# Editing a minibinder against a ribonuclease P protein

The target is the protein component of ribonuclease P, the enzyme that trims precursor tRNAs, from an Anaerolineae bacterium. Its binding site spans several strands and the loops and helices around them, mixing hydrophobic side chains with many arginines and lysines.

Target sequence: MQRARRIASAADFAIVRQQGRAYRDAGLVLLVRANGGDCTRFGFVTSKRLGGAVVRNRLRRLMREAARNSAAEMEPGFDVVAIATKAAVGLGYQEIRESFRSLSRKAGLMVDAS

Starting binder, 85 residues: QDALDLAVDLMEAVEDGKDAGKLWRELSKFLSEDRAKELNKLVKTLEELKKSGDKEAFEEAAQELFNKLIYMAFDHEDFEIEFEQ

A model of the two together, with the target as the first chain:
């Protein structure tokens, strides 16, 4: 699934923001809410204050790649919004991936197959 | 400074038992006086729960404060959002 435009993003984001549970570390914040459906959906968020368009696009791409690489190990049926903080600007992919996965474990999103 | 970044730093300070006054003053610049009063009450609740040693109640109140701070950060900043299934 590449660039799915599945929903009215403002309405779904407002619900996740208002009702979701937040998990944080220095680089990322995850907002997580059960969506009542059979698929987990991801949103990737950057503030325009993080830097120029190249910086912001890179961070969303890294978060998207981390989510894509983790998706097979994640519970279905959730809306997950990953938000980069200013501390994320200097991080590489492995640091973003570790943060995303650690926060996903805190949120109970990772399926522990043993 | 971003309201999101200040919110993250504030929560770290409160959870570590450190003085959060400077961070709160900076964060309150993004809030109306009414919202600042509302959130200050939650910070004081966290201080009381920390003194009582009730870790579960502290975690629940901390989660509530952070969710409210995130909600308000998105009211005051321009964000770019991409969705993917």
């Amino acid at each position: 699934m590449q660039r799915a435009r599945r929903i009215a993003s403002a309405a779904d984001f407002a619900i996740v923001r208002q009702q979701g549970r937040a998990y944080r570390d220095a680089g990322l914040v995850l907002l997580v809410r059960a969506n009542g459906g059979d698929c987990t959906r991801f949103g990737f968020v950057t503030s325009k204050r993080l830097g120029g368009a190249v910086v912001r696009n890179r961070l969303r791409r890294l978060m998207r790649e981390a989510a894509r690489n983790s998706a097979a190990e994640m519970e279905p049926g959730f809306d997950v919004v990953a938000i980069a903080t200013k501390a994320a600007v200097g991080l590489g992919y492995q640091e973003i991936r570790e943060s995303f996965r650690s926060l996903s474990r805190k949120a109970g999103l990772m399926v522990d197959a043993s | 400074q971003d309201a999101l970044d200040l919110a993250v730093d504030l929560m770290e300070a409160v959870e570590d038992g450190k003085d959060a006054g400077k961070l709160w003053r900076e964060l309150s610049k993004f809030l109306s006086e009414d919202r600042a009063k509302e959130l200050n009450k939650l910070v004081k609740t966290l201080e009381e729960l920390k003194k009582s040693g009730d870790k579960e109640a502290f975690e629940e109140a901390a989660q509530e404060l952070f969710n409210k701070l995130i909600y308000m950060a998105f009211d005051h900043e321009d964000f770019e959002i991409e969705f993917e299934q």

Nothing here has been measured: every structure and every effect on binding is a computer prediction. Each mutant is compared with the parent sequence, meaning the best design so far. Edited residues belong to the binder, and the residues they touch belong to the target.

## 1. What do M11E and F83L do together?

M11, in helix 1, rests against target R24, while F83, in the binder's tail, lies on S9, F13 and G43. The mutant comes out behind in the prediction. E11 forms a salt bridge with R24, but L83 keeps only S9. Either edit could be responsible, and the new charge pair is not enough to put the mutant ahead.

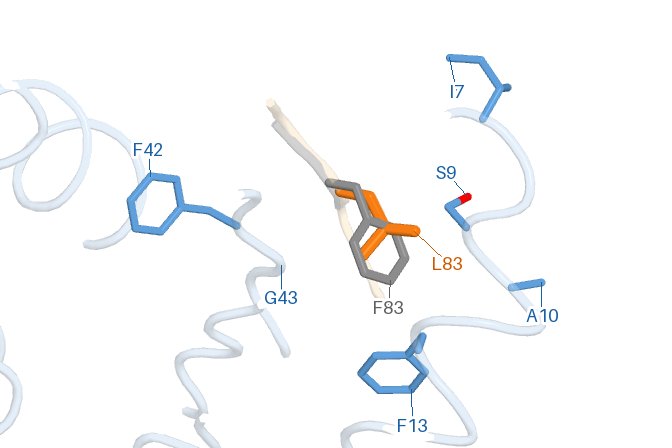
F83L near target S9, F13 and G43, with the old side chain gray, the new one orange and target residues blue. Here and below, any dashes link polar atoms that lie close in one sampled model; the text counts only contacts that most of the models share.

## 2. What happens with F83S alone?

This time the ring on target S9, F13 and G43 gives way to a small polar group. Predicted affinity is essentially unchanged. S83 only grazes R6, so the ring seems dispensable. The parent sequence stays.

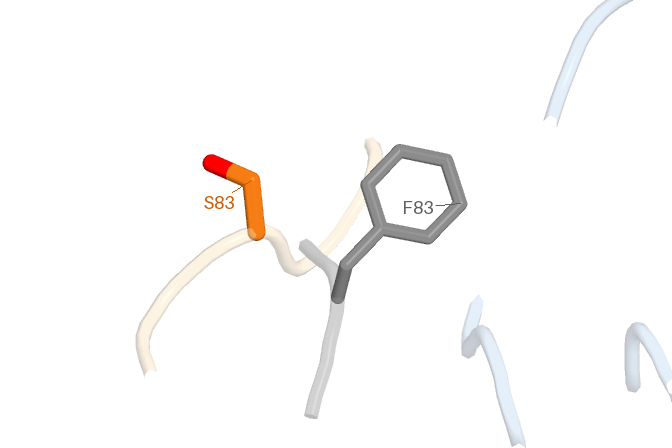
F83S, with the old binder laid onto the new pose and no target residue close enough to draw.

## 3. How do N67T and E80D fare?

N67, in helix 4, hydrogen-bonds to the target's G20 backbone. E80, in the tail, pairs backbones with T46, touches K48 and forms salt bridges with R56 and R60.

Predicted affinity increases, and both edits enter the parent sequence. T67 bonds to the A22 backbone instead, and the shorter D80 keeps the glutamate's contacts. Binder Q63, I70 and Y71 all gain contacts, so helix 4 may sit better, though neither edit can be credited alone.

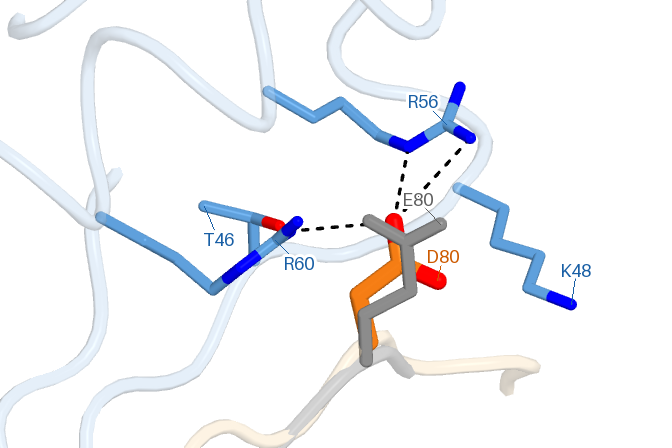
E80D with target T46, K48, R56 and R60.

## 4. What comes of Q63E with I81G?

Q63, in helix 4, lies against target R21 and Y23 and hydrogen-bonds to the A22 backbone. I81, in the tail, touches V45. This pair comes out behind in the prediction. E63 gains a salt bridge to R21 but loses Y23 and the backbone bond, and G81 makes little contact. Either loss could matter.

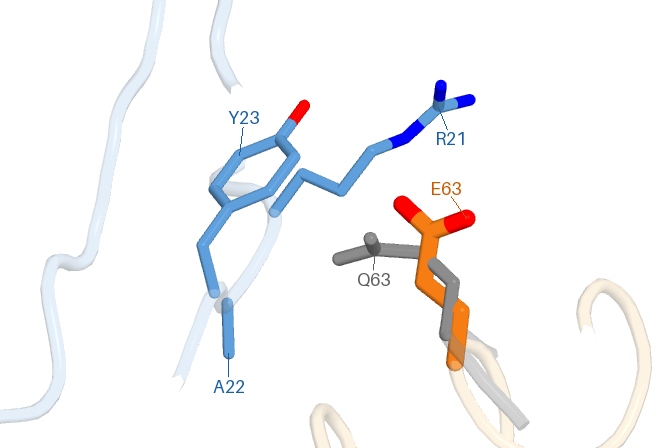
Q63E beside target R21, A22 and Y23.

## 5. What is the effect of Y71F and F79L?

Y71, in helix 4, lies along target R17, Q18 and Q19 and hydrogen-bonds to the Q18 and G20 backbones. F79, in the tail, covers V45, T46 and S47. Predicted affinity decreases. F71 still packs but, lacking a hydroxyl, loses both bonds, while L79 lets go of T46. Both changes plausibly loosen the fit.

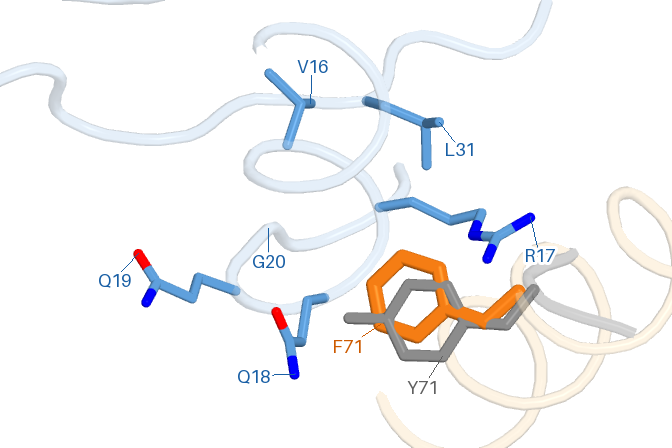
Y71F with target R17, Q18, Q19 and G20.

## 6. Where do Y71N and D80Y lead?

These edits replace the ring along target R17 to Q19 and the acid bridging R56 and R60. The mutant falls behind in the prediction. N71 reaches only R17. Y80 keeps the T46 backbone pairing and hydrogen-bonds to R56, but a neutral ring cannot form salt bridges, a likely cost among so many positive charges.

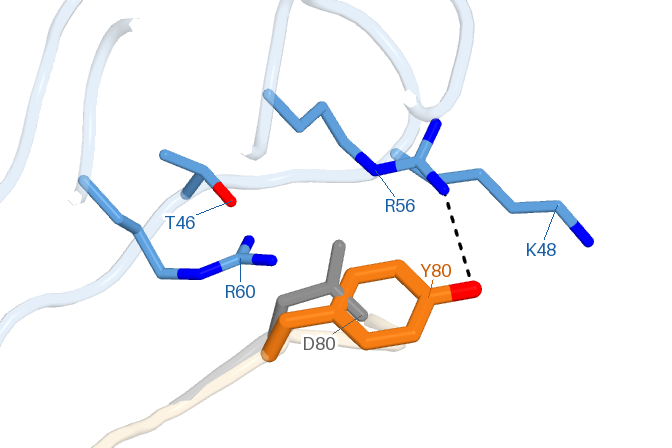
D80Y among target T46, K48, R56 and R60.

## 7. What does Q63Y change?

A tyrosine replaces the glutamine that touches target R21, A22 and Y23. Predicted affinity goes down. Y63 bonds to the G20 and R21 backbones, giving up the A22 bond and the Y23 contact, and binder I70 loses V29. Glutamine's particular fit along this strand seems worth more than the new bonds.

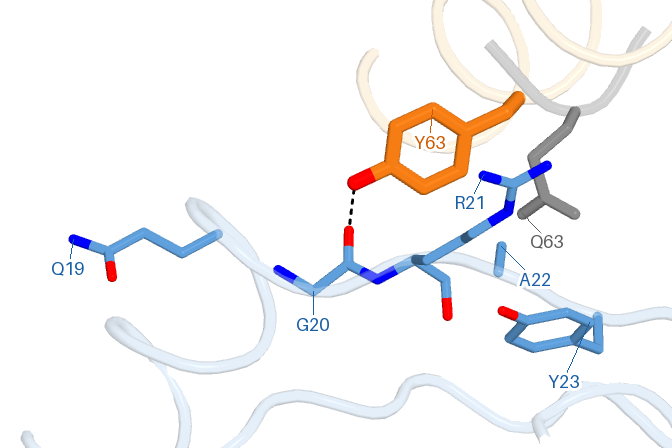
Q63Y along target G20, R21, A22 and Y23.

## 8. How does the binder take E15I and F66M?

E15, in helix 1, forms a salt bridge with target R24, and F66, in helix 4, sits on A22, R24 and V29. Predicted affinity decreases sharply. I15 hardly reaches R24, and M66 loses V29. Removing both a charge partner and a flat ring around the same arginine may explain the size of the drop.

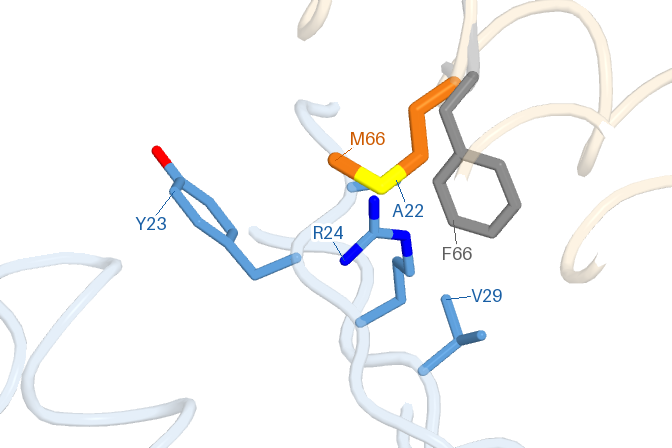
F66M near target A22, R24 and V29.

## 9. What follows from E77R and D80A?

In the tail, E77 only brushes target S47, whereas D80 engages T46, K48, R56 and R60. The mutant comes out behind in the prediction. R77 still only brushes S47, A80 has no stable contact, and the binder shifts position. Losing two acids and adding an arginine probably suits this basic surface poorly.

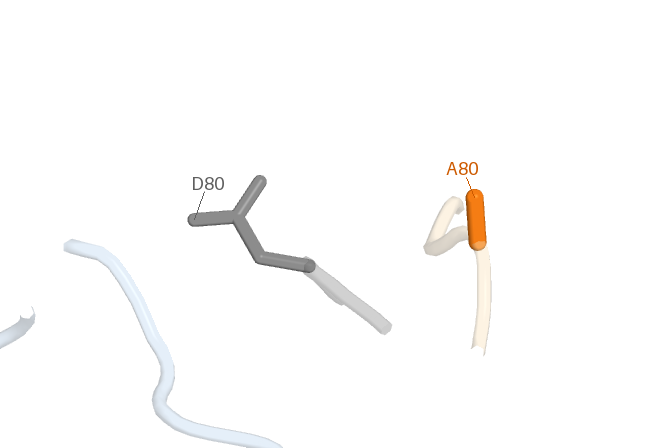
D80A, with the old binder laid onto the new pose and no target residue near enough to show.

## 10. What about D2G with F83P?

D2, near the binder's N-terminus, hydrogen-bonds to target S47 and touches R49. F83 now rests on F13 alone. The mutant comes out ahead in the prediction and becomes the parent sequence. G2 and P83 make only glancing contacts, but binder E77 takes over S47 and R49. That handover may help, or proline may stiffen the tail; the pair does not separate these ideas.

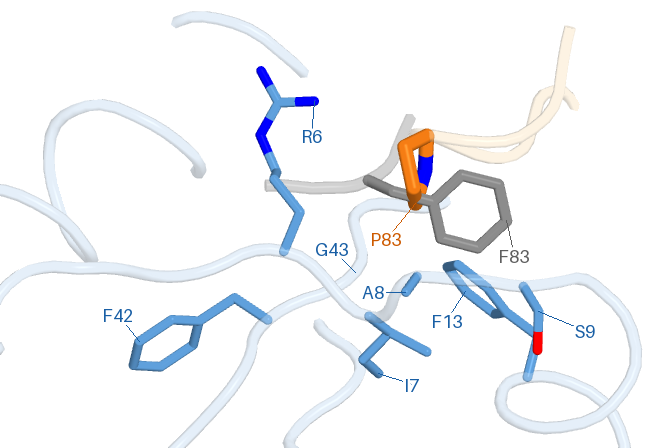
F83P near target R6, I7 and F13.

## 11. What does I81G do by itself?

In the current parent sequence, I81 packs against target F13 and V45. Predicted affinity increases, and the edit is kept. G81 itself hardly touches the target, but the tail rearranges: binder E82 gives up its F44 backbone pairing and settles on F13, and P83 reaches A8 and S9. Glycine's flexibility probably allows this. The same edit was in mutant 4, where Q63E or the earlier tail sequence may have masked its benefit.

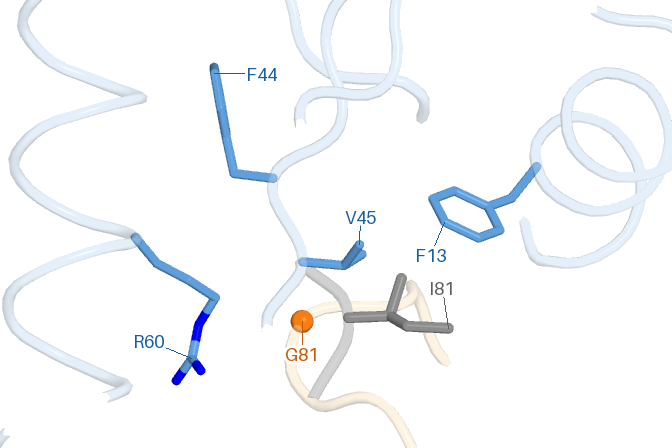
I81G near target F13, F44, V45 and R60.

## 12. How do Q63E and F74M work out?

Q63 holds target R21, A22 and Y23, while F74, in helix 4, nestles among R17, L31, V45 and I83. The mutant lands far behind in the prediction. E63 has only a salt bridge to R21, and M74 loses L31 and V45. A flexible chain likely fills this hydrophobic patch less well than a ring, though the lost A22 bond may contribute too.

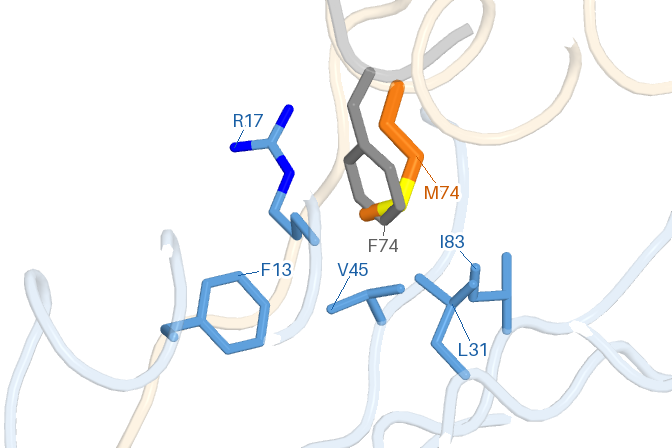
F74M among target R17, L31, V45 and I83.

## 13. What happens with L4N and M11L?

Both positions are in helix 1, where L4 skims target I83 and A84 and M11 skims R24. Predicted affinity falls steeply, and the binder can no longer be placed reliably. Such faint contacts do not explain this. One possibility is that the edits disturb the binder's own fold, since asparagine is a poor helix former.

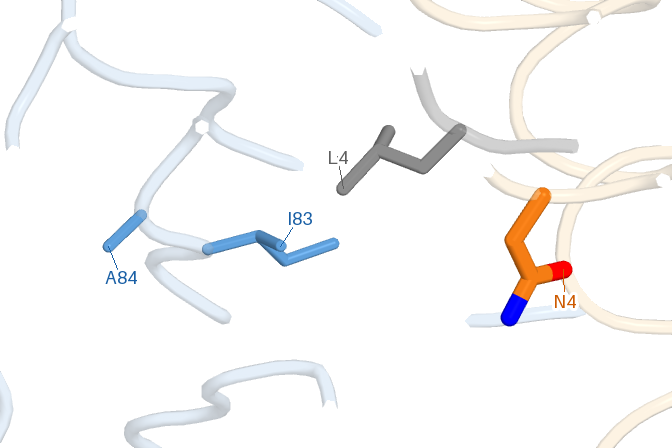
L4N near target I83 and A84.

## 14. Does E82M make a difference?

E82, in the tail, leans on target F13. The prediction is about level, so the parent sequence stays. M82 leans on the same ring, suggesting that this contact does not depend on charge.

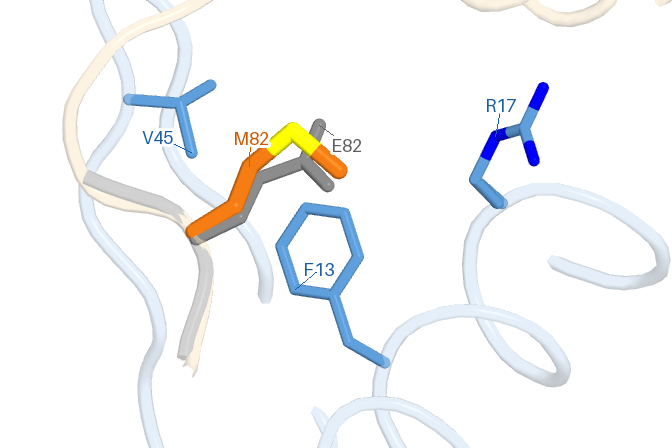
E82M with target F13, R17 and V45.

## 15. What do E64D and I70M bring?

In helix 4, E64 has no lasting target contact, and I70 touches target V29 and L31. Predicted affinity holds steady, and neither edit is kept. D64 remains out of contact and M70 retains only V29, so position 70 appears to allow some hydrophobic variation.

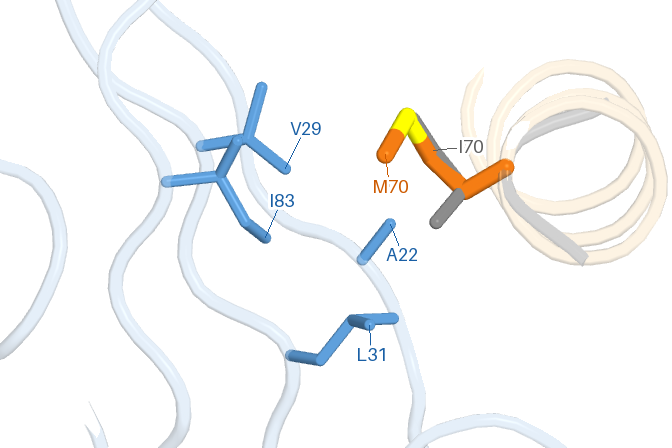
I70M beside target V29 and L31.

## 16. How do E77D and E82Q compare?

E77 hydrogen-bonds to target S47 and touches R49, while E82 rests on F13. The mutant roughly ties in the prediction and is not kept. Q82 stays on F13. The shorter D77 loses its contacts, but binder D78 gains a salt bridge to K48, which may compensate.

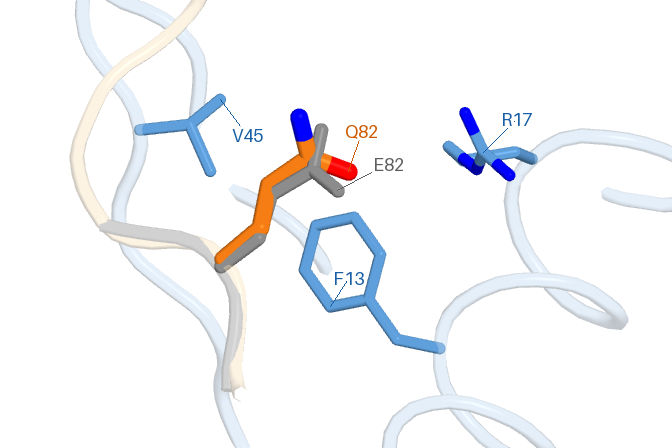
E82Q with target F13, R17 and V45.

## 17. What is the result of E15D?

This edit shortens the acid paired with target R24. Predicted affinity is about the same, leaving the parent sequence in place. D15 preserves the salt bridge, so either acid seems to serve.

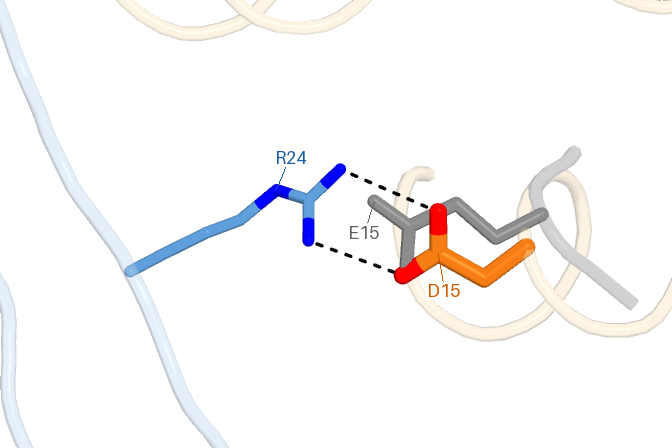
E15D opposite target R24.

## 18. What do G2F and Q63M do?

G2 sits at the fringe of target R49, and Q63 engages R21, A22 and Y23. The mutant comes out well behind in the prediction. F2 packs on R49 and L50, apparently displacing binder E77. M63 keeps its packing, but its side chain cannot supply the hydrogen bond to A22. Both effects could contribute.

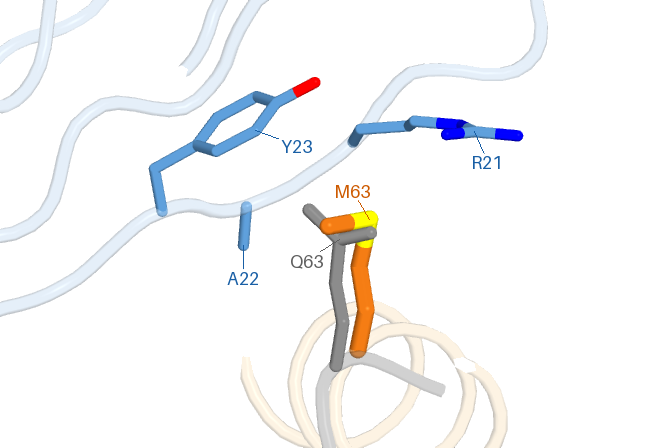
Q63M beside target R21, A22 and Y23.

## 19. How does E15N with G81F turn out?

E15 pairs with target R24, and G81 lies loosely near F44, V45 and R60. Predicted affinity decreases by a large margin. N15 loses the salt bridge. F81 packs on F13 and V45, while binder E82 leaves F13 and P83 leaves A8. The ring seems to undo the tail arrangement that glycine allowed, although the missing charge may matter as well.

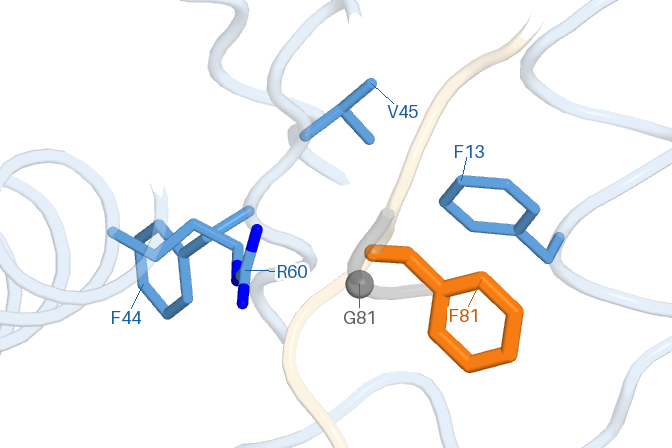
G81F near target F13, F44, V45 and R60.

## What this target wants from a binder

The best design is mutant 11, which carries D2G, N67T, E80D, I81G and F83P. It comes out far ahead of the start in the prediction, with a confidently modelled interface.

Final sequence: QGALDLAVDLMEAVEDGKDAGKLWRELSKFLSEDRAKELNKLVKTLEELKKSGDKEAFEEAAQELFTKLIYMAFDHEDFDGEPEQ

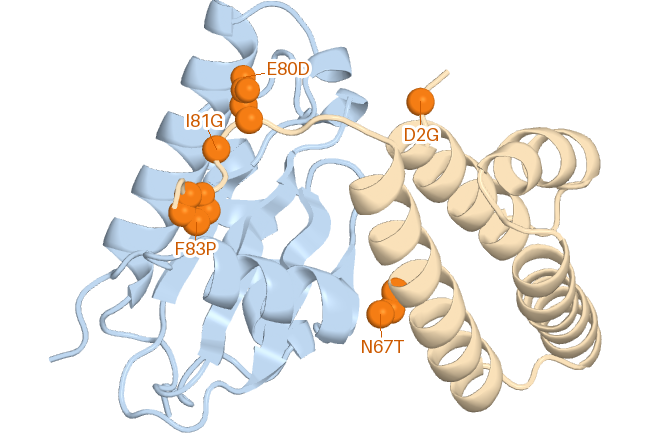
The final complex, with the target pale blue, the binder pale orange and side chains that differ from the start as orange spheres.

The predictions favor a helix 4 that combines hydrophobic packing with hydrogen bonds to the target's backbone. Binder F66 and F74, with a hydrophobic residue at 70, cover the patch formed by target V29, L31, V45 and I83. Binder Q63 and T67 bond to target A22, and Y71 to G20. Every mutant replacing Q63, F66, Y71 or F74 falls behind, though only Q63 is tested alone.

They also favor acids facing the target's positive charges: glutamate or aspartate at binder position 15 for R24, and aspartate at 80 for K48, R56 and R60. In the tail, the preferred design has F79 on target V45 to S47 and a flexible glycine at 81, while positions 82 and 83 tolerate several side chains.

The changes to avoid, mostly judged from paired edits, are removing those acids, adding bulk at binder positions 2 or 81, trading the Q63 hydrogen bond for a salt bridge, and altering L4 and M11 together.